Side-chain replacements in a nanobody against a Devosiaceae HPt domain protein

The target, an HPt domain-containing protein from Devosiaceae: MAVEPQVQLSQPSPQRPIDRVHLARQCLGDAHLEEEILRLFDTTIATYFDRLKLAESFDDLAANLHAIKGASVGVGAVSVAALARSMEAELRAGRPLRMEQVHDLGMAVEEVRGFIARFLAEAEG

The starting nanobody (VHH): EVQLVESGGGLVQAGGSLRLSCVASGIIIENKFLAWYRQPPGNERDWVATISGDKLYYADSVKGRFTVSRDNAKNTLYLQMNSLEPEDTATYYCWDQKSMIWGQGTLVTVSS

Predicted starting complex, target first:
């Protein structure tokens, strides 16, 4: 689901892996829908990142980065989206991905997944 | 277990040509994302060229002079370097995106 942001999109702080205002807006304030979308994203992002690490060709790398970027924009995972966009730009210029880029993306994904786990645990309680 | 071995470097006059080879073992290079880099003396490694499937990319500084190719039967990546200039002097490395493994490098020296 590709969603156009408002003219002034709130940027998450370094300690907020998901733009909560963006997510709430996309879900029309429906907390149950927010939870379901975050559950789906958690599974989806883990799958795409695993595939990225196993990719052996330009096309596979590009496809997985594109998918990571699109899913992350949708839920407001701004840092993951920005990293994926930058890595996509390197590939489009023909340059290989650097080891630190892949590492940084992985750290950002882990941070978002940790946030989602805490978010969903709070919702149960 | 992935190994990349570069060869074909040496001393060449400006305007000359040289062909570098990178023999791979531990991977089959067909359709893989592979690249050439070079490290001029005292400088950082610079990207030179990329091959993945039918996709070929070149740094602006070598475009039109260098050609990357592969021979799948020999599991070997090539860099054909024409119209060499002194600023092409560097140690040349091949690189595999998936394993993020470098070869040992082969030195190319271009004299005036």
């Amino acid at each position: 689901m590709a969603v156009e942001p408002q003219v002034q999109l709130s940027q998450p702080s370094p300690q907020r892996p998901i733009d909560r205002v963006h997510l709430a807006r996309q879900c029309l304030g429906d907390a149950h829908l927010e939870e379901e979308i975050l559950r789906l994203f958690d599974t989806t992002i883990a799958t795409y990142f695993d595939r990225l690490k196993l990719a052996e060709s330009f096309d596979d790398l590009a496809a997985n980065l594109h998918a990571i970027k699109g899913a992350s924009v949708g839920v407001g995972a701004v840092s993951v989206a920005a990293l994926a966009r930058s890595m996509e730009a390197e590939l489009r210029a023909g340059r290989p991905l650097r080891m630190e880029q892949v590492h940084d993306l992985g750290m950002a994904v882990e941070e978002v997944r940790g946030f989602i786990a805490r978010f969903l645990a709070e919702a149960e309680g | 277990e992935v190994q990349l071995v570069e060869s074909g470097g040496g001393l060449v006059q400006a305007g000359g040509s040289l062909r570098l080879s990178c023999v791979a073992s531990g991977i089959i290079i067909e359709n893989k994302f592979l690249a050439w880099y070079r490290q001029p003396p005292g400088n950082e490694r610079d990207w030179v060229a990329t091959i993945s499937g039918d996709k070929l990319y070149y740094a602006d500084s070598v475009k039109g002079r260098f050609t990357v190719s592969r021979d799948n039967a020999k599991n070997t990546l090539y860099l054909q370097m024409n119209s060499l200039e002194p600023e092409d002097t560097a140690t040349y490395y091949c690189w595999d995106q998936k394993s993020m493994i470098w070869g040992q490098g082969t030195l190319v020296t271009v004299s005036s």

The site covered two stretches of the target, Lys53 to Leu61 and Leu91 to Val102, each part helix and part loop. It offered acidic groups at Glu56 and Asp59, exposed backbone, and nonpolar surface around Phe58, Leu61, Pro96 and Met99. All three CDRs and two framework residues of the nanobody met it.

All structures and outcomes here were computed, and none was measured. Residues are numbered sequentially along each chain, not by an antibody scheme. At each step, replacements were made in the incumbent, the best design up to then, and the result was compared with it.

Step 1. Y57K and Q97G were made together. The binder's Tyr57, in CDR2, had rested on target Phe58 and Gly94. Its Gln97, in CDR3, had touched target Leu61, Pro96 and Leu97 and hydrogen-bonded to the Leu97 backbone. The variant ranked far lower than the starting design. No reliable complex emerged, so there were no new contacts to inspect. Losing an aromatic ring and an entire side chain at once probably removed too much support, though the two effects could not be separated.

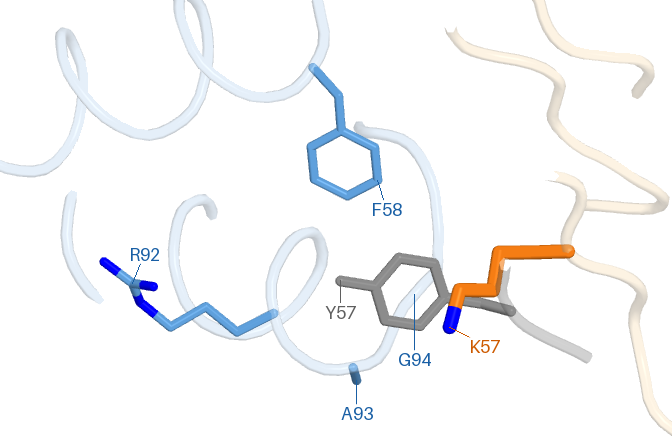
Y57K near target Phe58 and Gly94, with the old side chain in gray, the new one in orange and target residues in blue. Each close-up shows one of several predicted models, with close polar atoms joined by dashes; the discussion ignores those that don't recur across predictions.

Step 2. Q97V altered only the binder glutamine that lay against target Leu61, Pro96 and Leu97. The replacement was predicted to be severely damaging, and the binder could not be placed with confidence. Valine is short and nonpolar, which suggests that this position needed glutamine's reach, its hydrogen-bonding amide, or both.

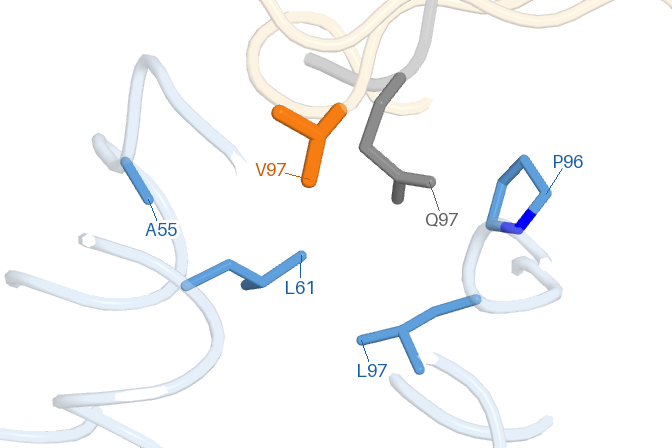
Q97V beside target Leu61, Pro96 and Leu97.

Step 3. Y57F removed the hydroxyl from the binder ring that lay on target Phe58 and Gly94. This design ranked higher and became the incumbent. Phe57 kept both contacts and also reached target Ala93. The hydroxyl had formed no hydrogen bond to the target, so the plain ring may have settled more closely at little cost.

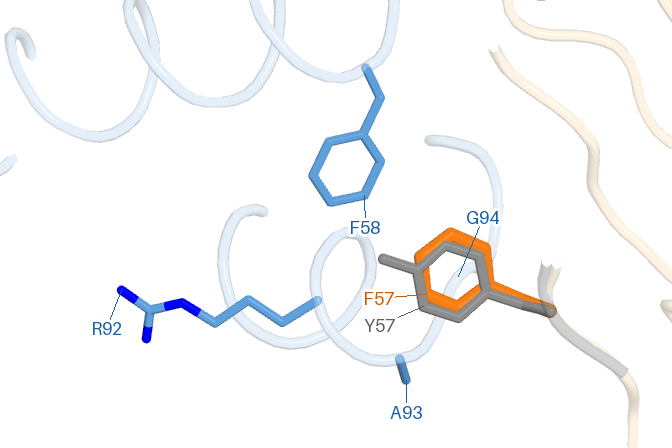
Y57F with target Phe58, Ala93 and Gly94.

Step 4. S52T was paired with F57Y. The binder's Ser52, in CDR2, had touched target Phe58 and hydrogen-bonded to its backbone, while Phe57 had covered Phe58, Ala93 and Gly94. The pair scored below the incumbent. Thr52 kept serine's interactions, but Tyr57 left Phe58, as did the binder's Lys55. Binder Phe33 also lost its backbone hydrogen bond to target Glu56 and its contact with target Ser57. Threonine's extra methyl may have shifted the fit, although undoing step 3 could also account for the decline.

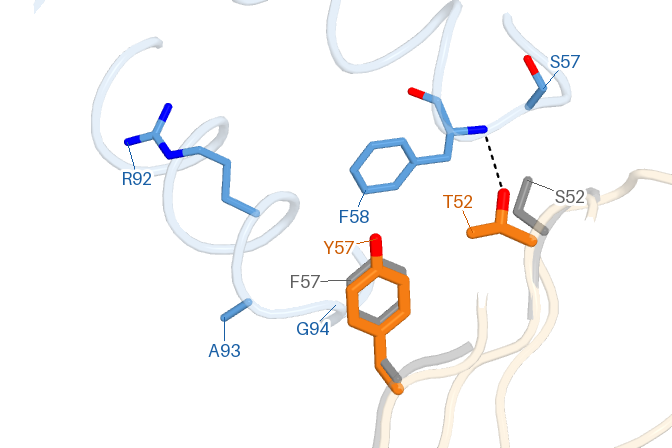
S52T and F57Y around target Ser57, Phe58, Ala93 and Gly94.

Step 5. K32R and A35V both fell in CDR1. The binder's Lys32 had formed a salt bridge with target Glu56, and Ala35 had touched target Pro96. The combination was computed to be favorable and took over as incumbent, carrying Phe57 with it. Arg32 and Val35 had the same partners as their predecessors, so the contacts alone did not explain the gain. Arginine can engage a carboxylate through two nitrogens, and valine offers a proline ring more nonpolar surface. Either or both may have helped.

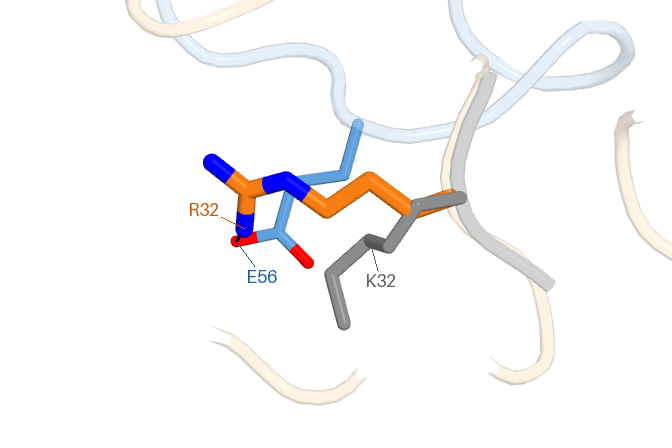
K32R opposite target Glu56.

Step 6. F33T was combined with F57Y. The binder's Phe33, in CDR1, had contacted target Ser57, Phe58, Leu61, Leu91 and Pro96, with a backbone-to-backbone hydrogen bond to Glu56. Phe57 had lain on target Phe58, Ala93 and Gly94. The result was expected to be a weaker binder. Thr33 kept the backbone bond and added hydrogen bonds to the Glu56 and Phe58 backbones, but of the ring's five packing partners only Phe58 remained. Tyr57 no longer reached Ala93. The new polar bonds apparently did not make up for the packing lost at the two positions.

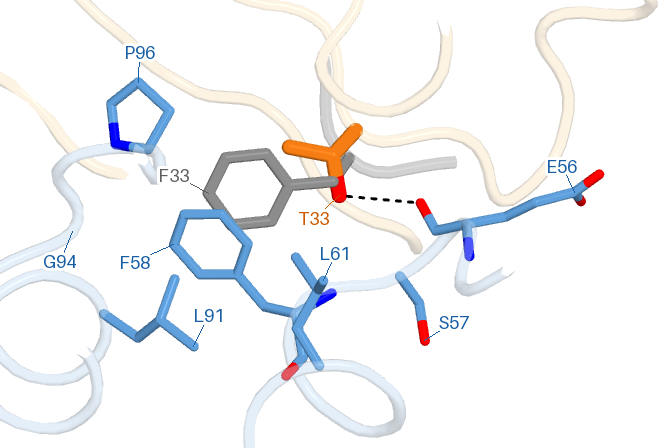
F33T among target Glu56, Phe58, Leu61, Leu91 and Pro96.

Step 7. F57Q and K98I came next. The binder's Phe57 had covered target Phe58, Ala93 and Gly94, and its Lys98, in CDR3, had touched target Leu54 and formed a salt bridge with Glu56. The design scored far below the incumbent and gave no dependable binding geometry. Glutamine lacks a ring and isoleucine cannot pair with an acid, so either replacement could have been responsible.

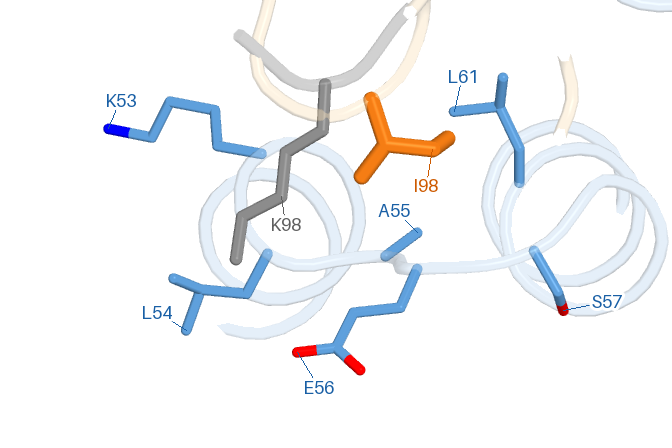
K98I near target Leu54 and Glu56.

Step 8. F57Y was tried with M100F. The binder's Phe57 had met target Phe58, Ala93 and Gly94, while Met100, in CDR3, touched only target Met99 in this incumbent. The pair was predicted to be advantageous, and the new incumbent carried Arg32, Val35, Tyr57 and Phe100. Tyr57 gave up Ala93, whereas Phe100 spanned both Met99 and Val102. Since phenylalanine had earlier outranked tyrosine at 57, the ring on this nonpolar patch was the likelier source of the gain.

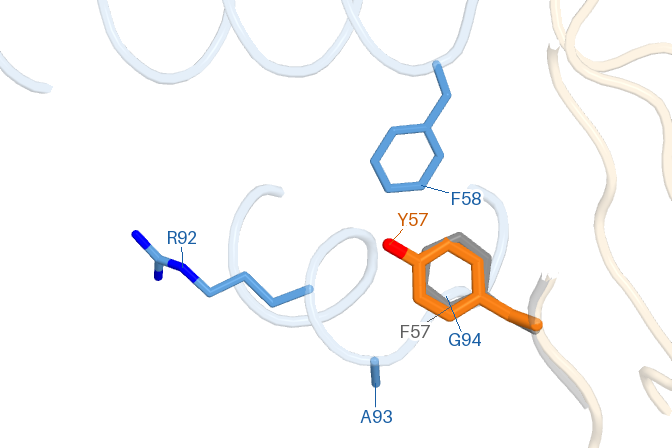
F57Y beside target Phe58, Ala93 and Gly94.

Step 9. R32S and F100W replaced the binder arginine paired with target Glu56 and the ring lying on target Met99 and Val102. Together they were computed to be strongly unfavorable. Ser32 held no lasting contact with the target. Trp100 kept both partners and added target Arg98, but binder Gln97 stopped packing against Leu97 and binder Lys98 left Leu54. The missing salt bridge was a plausible cause, and the bulky indole may also have displaced CDR3.

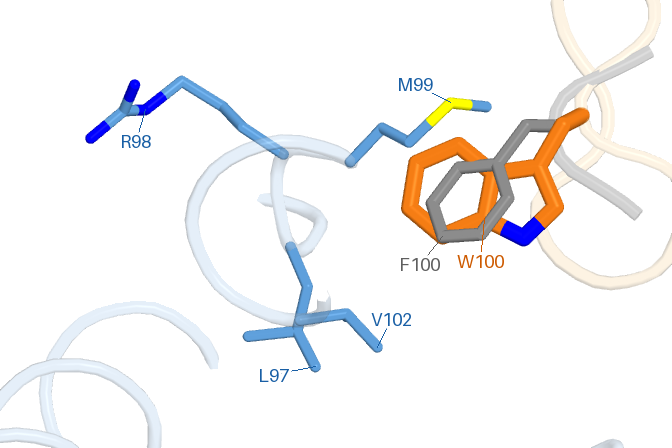
F100W with target Arg98, Met99 and Val102.

Step 10. F33V and Y57I exchanged two binder rings for branched aliphatic side chains. Phe33 had stretched from target Ser57 and Phe58 to Leu61, Leu91 and Pro96, and Tyr57 had met Phe58 and Gly94. The variant ranked much lower. Val33 retained the backbone bond to Glu56 but packed only against Ser57 and Phe58, and Ile57 touched only Gly94. Being nonpolar was apparently not enough without the reach of the rings.

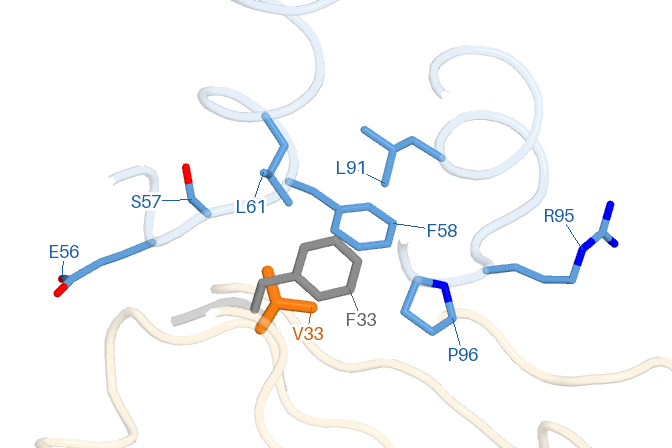
F33V facing target Ser57, Phe58, Leu61, Leu91 and Pro96.

Step 11. R32A and Y57N acted on the binder's salt bridge from position 32 to target Glu56 and on its ring over target Phe58 and Gly94. A much weaker binder was predicted. Ala32 only grazed Glu56, and Asn57 kept Gly94 but not Phe58. As in step 9, a large decline accompanied loss of the positive charge at 32, but again a second replacement prevented a clean attribution.

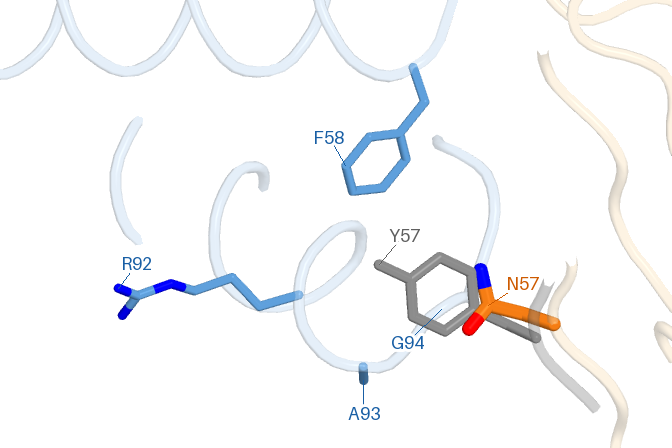
Y57N near target Phe58 and Gly94.

Step 12. Y57S and F100A shortened the binder side chains that had covered target Phe58 and Gly94, and Met99 and Val102, respectively. The design ranked lower than the incumbent. Ser57 of the binder reached only Gly94, and Ala100 only Met99. Binder Lys55 lost its salt bridge to target Asp59, and binder Trp95 moved from Pro96 to Met99. Reduced packing probably contributed, though the contacts did not show why removing two rings cost less than several other paired replacements.

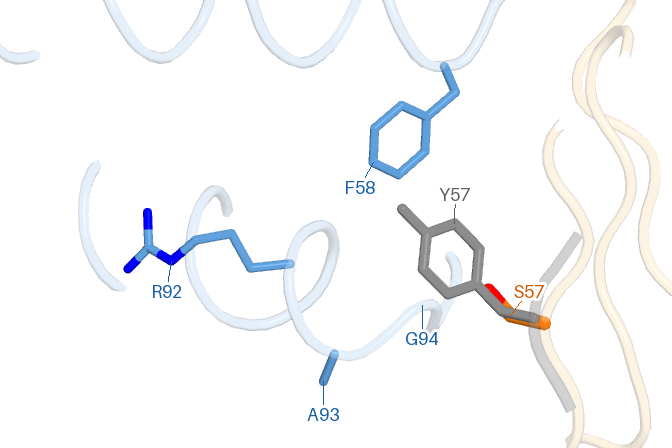
Y57S alongside target Phe58 and Gly94.

Step 13. F33Y and Y57H kept a ring at both binder positions. Phe33 had nestled among target Ser57, Phe58, Leu61, Leu91 and Pro96, and Tyr57 had lain on Phe58 and Gly94. The pair scored far below the incumbent. Tyr33 preserved every contact and added a hydrogen bond to the target's Arg95 backbone, while His57 lost Phe58. That loss hardly explained so large a drop, since serine at 57 had also lost Phe58 with a milder result. Burying a hydroxyl at 33 may have carried its own cost.

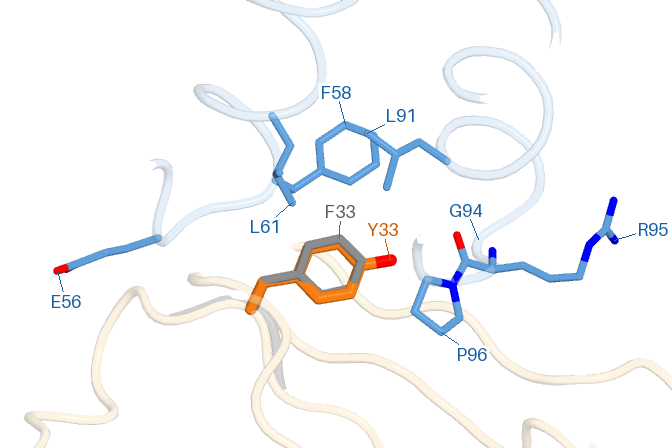
F33Y among target Phe58, Leu61, Leu91, Arg95 and Pro96.

Step 14. F100M alone restored the original binder residue where the ring had met target Met99 and Val102. The reversion was computed to be unfavorable. Met100 touched the same two residues, so the difference presumably lay in how well a broad, rigid ring covered them compared with a flexible chain. This comparison isolated the benefit of Phe100 suggested by step 8.

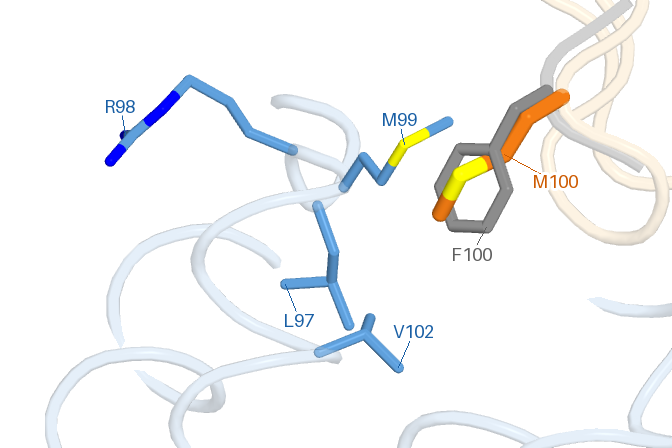
F100M against target Met99 and Val102.

Step 15. S52I replaced the binder serine that touched target Phe58 and hydrogen-bonded to its backbone. It was predicted to be highly damaging, and no trustworthy complex was obtained. Isoleucine adds bulk and has no hydroxyl. Threonine had preserved the bond in step 4, also in a lower-ranked design, so this spot probably suited a side chain both small and polar.

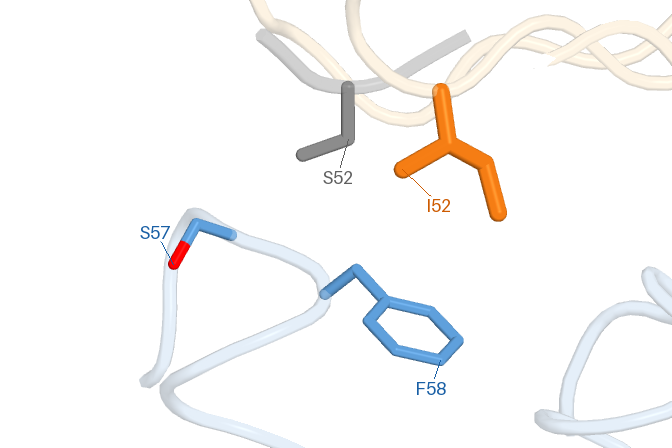
S52I next to target Ser57 and Phe58.

Step 16. F33I, on its own, replaced the binder residue that packed against target Ser57, Phe58, Leu61, Leu91 and Pro96 and shared a backbone hydrogen bond with Glu56. The variant was expected to be a far weaker binder. Ile33 touched Glu56, Ser57, Phe58 and Leu61, but missed Leu91 and Pro96 and lost the backbone bond. Binder Thr50 gained contact with Phe58 as Lys55 lost it. The phenyl ring seemed to bridge the target's two stretches in a way isoleucine could not.

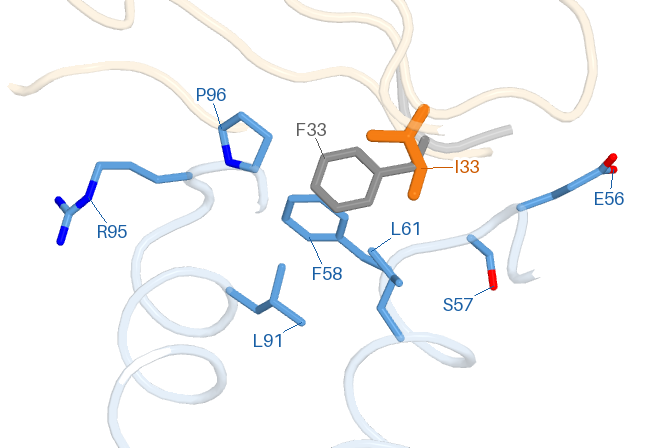
F33I with target Glu56, Phe58, Leu61, Leu91 and Pro96.

Step 17. F33I was repeated with T50S. Binder Phe33 had spanned the surface from target Glu56 to Pro96, and Thr50, in CDR2, had hydrogen-bonded to the target's Gly94 backbone. This design ranked far lower than the incumbent. Ser50 kept that bond and touched Phe58, Ile33 showed the same shortfall as before, and binder Arg32 lost its salt bridge to Glu56. Because F33I alone had caused a large decline, little could be concluded about serine except that it offered no rescue.

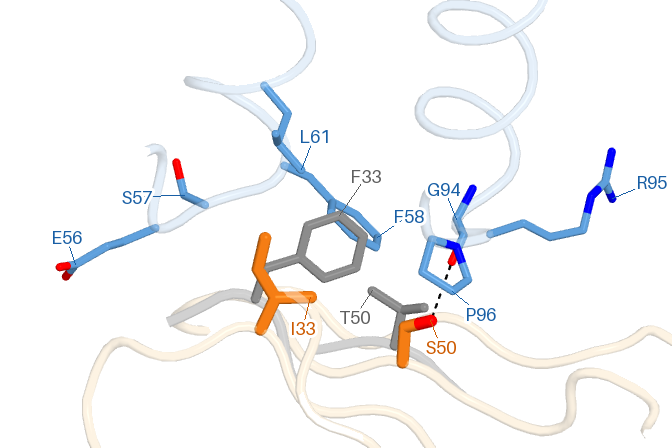
F33I and T50S near target Glu56, Phe58, Leu61, Gly94 and Pro96.

Step 18. T50P changed only the binder threonine bonded to the backbone of target Gly94. The replacement was computed to be very unfavorable. Pro50 scarcely met Gly94, and the framework residue Trp47 lost contact with it too. Proline cannot donate a hydrogen bond, and it may also have distorted the strand leading into CDR2.

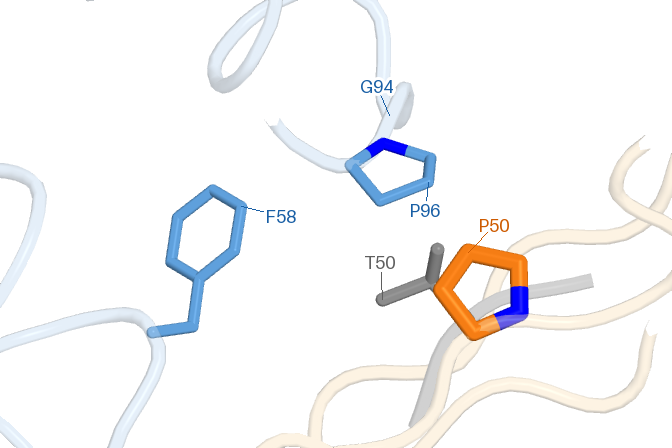
T50P beside target Gly94 and Pro96.

Step 19. K55T was joined by F100V. The binder's Lys55, in CDR2, had lain along target Phe58 and formed a salt bridge with Asp59, while Phe100 had covered target Met99 and Val102. The variant scored far below the incumbent, with no convincing placement on the target. Methionine and alanine at 100 had come with milder declines, which cast suspicion on the loss of the lysine, but neither replacement was tested alone.

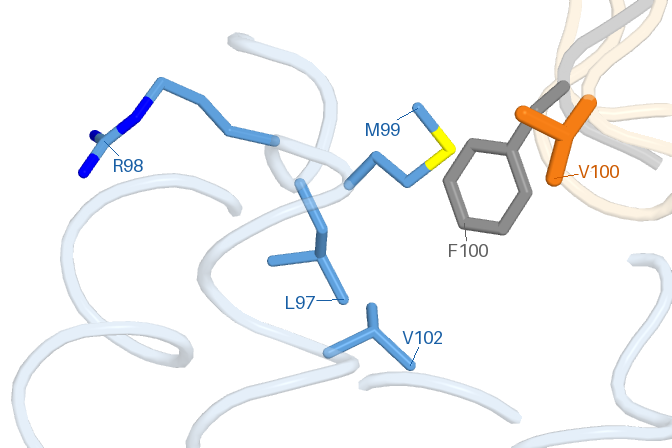
F100V near target Met99 and Val102.

The best design overall was the incumbent from step 8. It differed from the start by K32R, A35V and M100F, position 57 having returned to tyrosine. It ranked far higher than the starting nanobody, and its interface was predicted with confidence.

Its sequence: EVQLVESGGGLVQAGGSLRLSCVASGIIIENRFLVWYRQPPGNERDWVATISGDKLYYADSVKGRFTVSRDNAKNTLYLQMNSLEPEDTATYYCWDQKSFIWGQGTLVTVSS

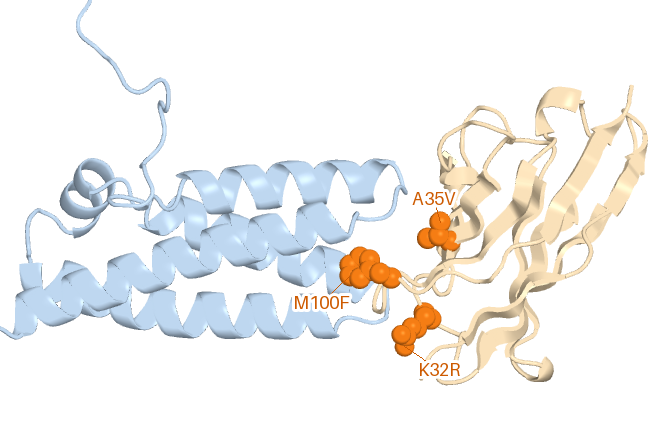
The whole final complex, with the target in pale blue, the binder in pale orange and side chains that differ from the start as orange spheres.

Against this target, the predictions favored rings at three binder positions. Phenylalanine at 33 linked target Phe58 and Leu61 to Leu91 and Pro96, and phenylalanine at 100 covered Met99 and Val102. Position 57 suited phenylalanine or tyrosine against target Phe58 and Gly94. Phenylalanine won the only direct comparison there, but was never tried alongside Phe100.

The predictions also favored small hydroxyl-bearing residues in the binder, Thr50 and Ser52, bonded to the Gly94 and Phe58 backbones, and glutamine at 97 reaching the backbone of target Leu97. The best design surrounded target Pro96 with Val35, Tyr37, Trp47 and Trp95. It set Arg32 and Lys98 against Glu56 and Lys55 against Asp59, though the evidence for these charges came only from paired replacements.

The clearest choices to avoid, on these predictions, were isoleucine at binder position 33 or 52, proline at 50 and valine at 97. Designs that gave up one of the three positive charges, or put anything but phenylalanine or tyrosine at 57, also consistently ranked lower. Extra hydrogen bonds from position 33 never rescued a design that had lost its phenylalanine there.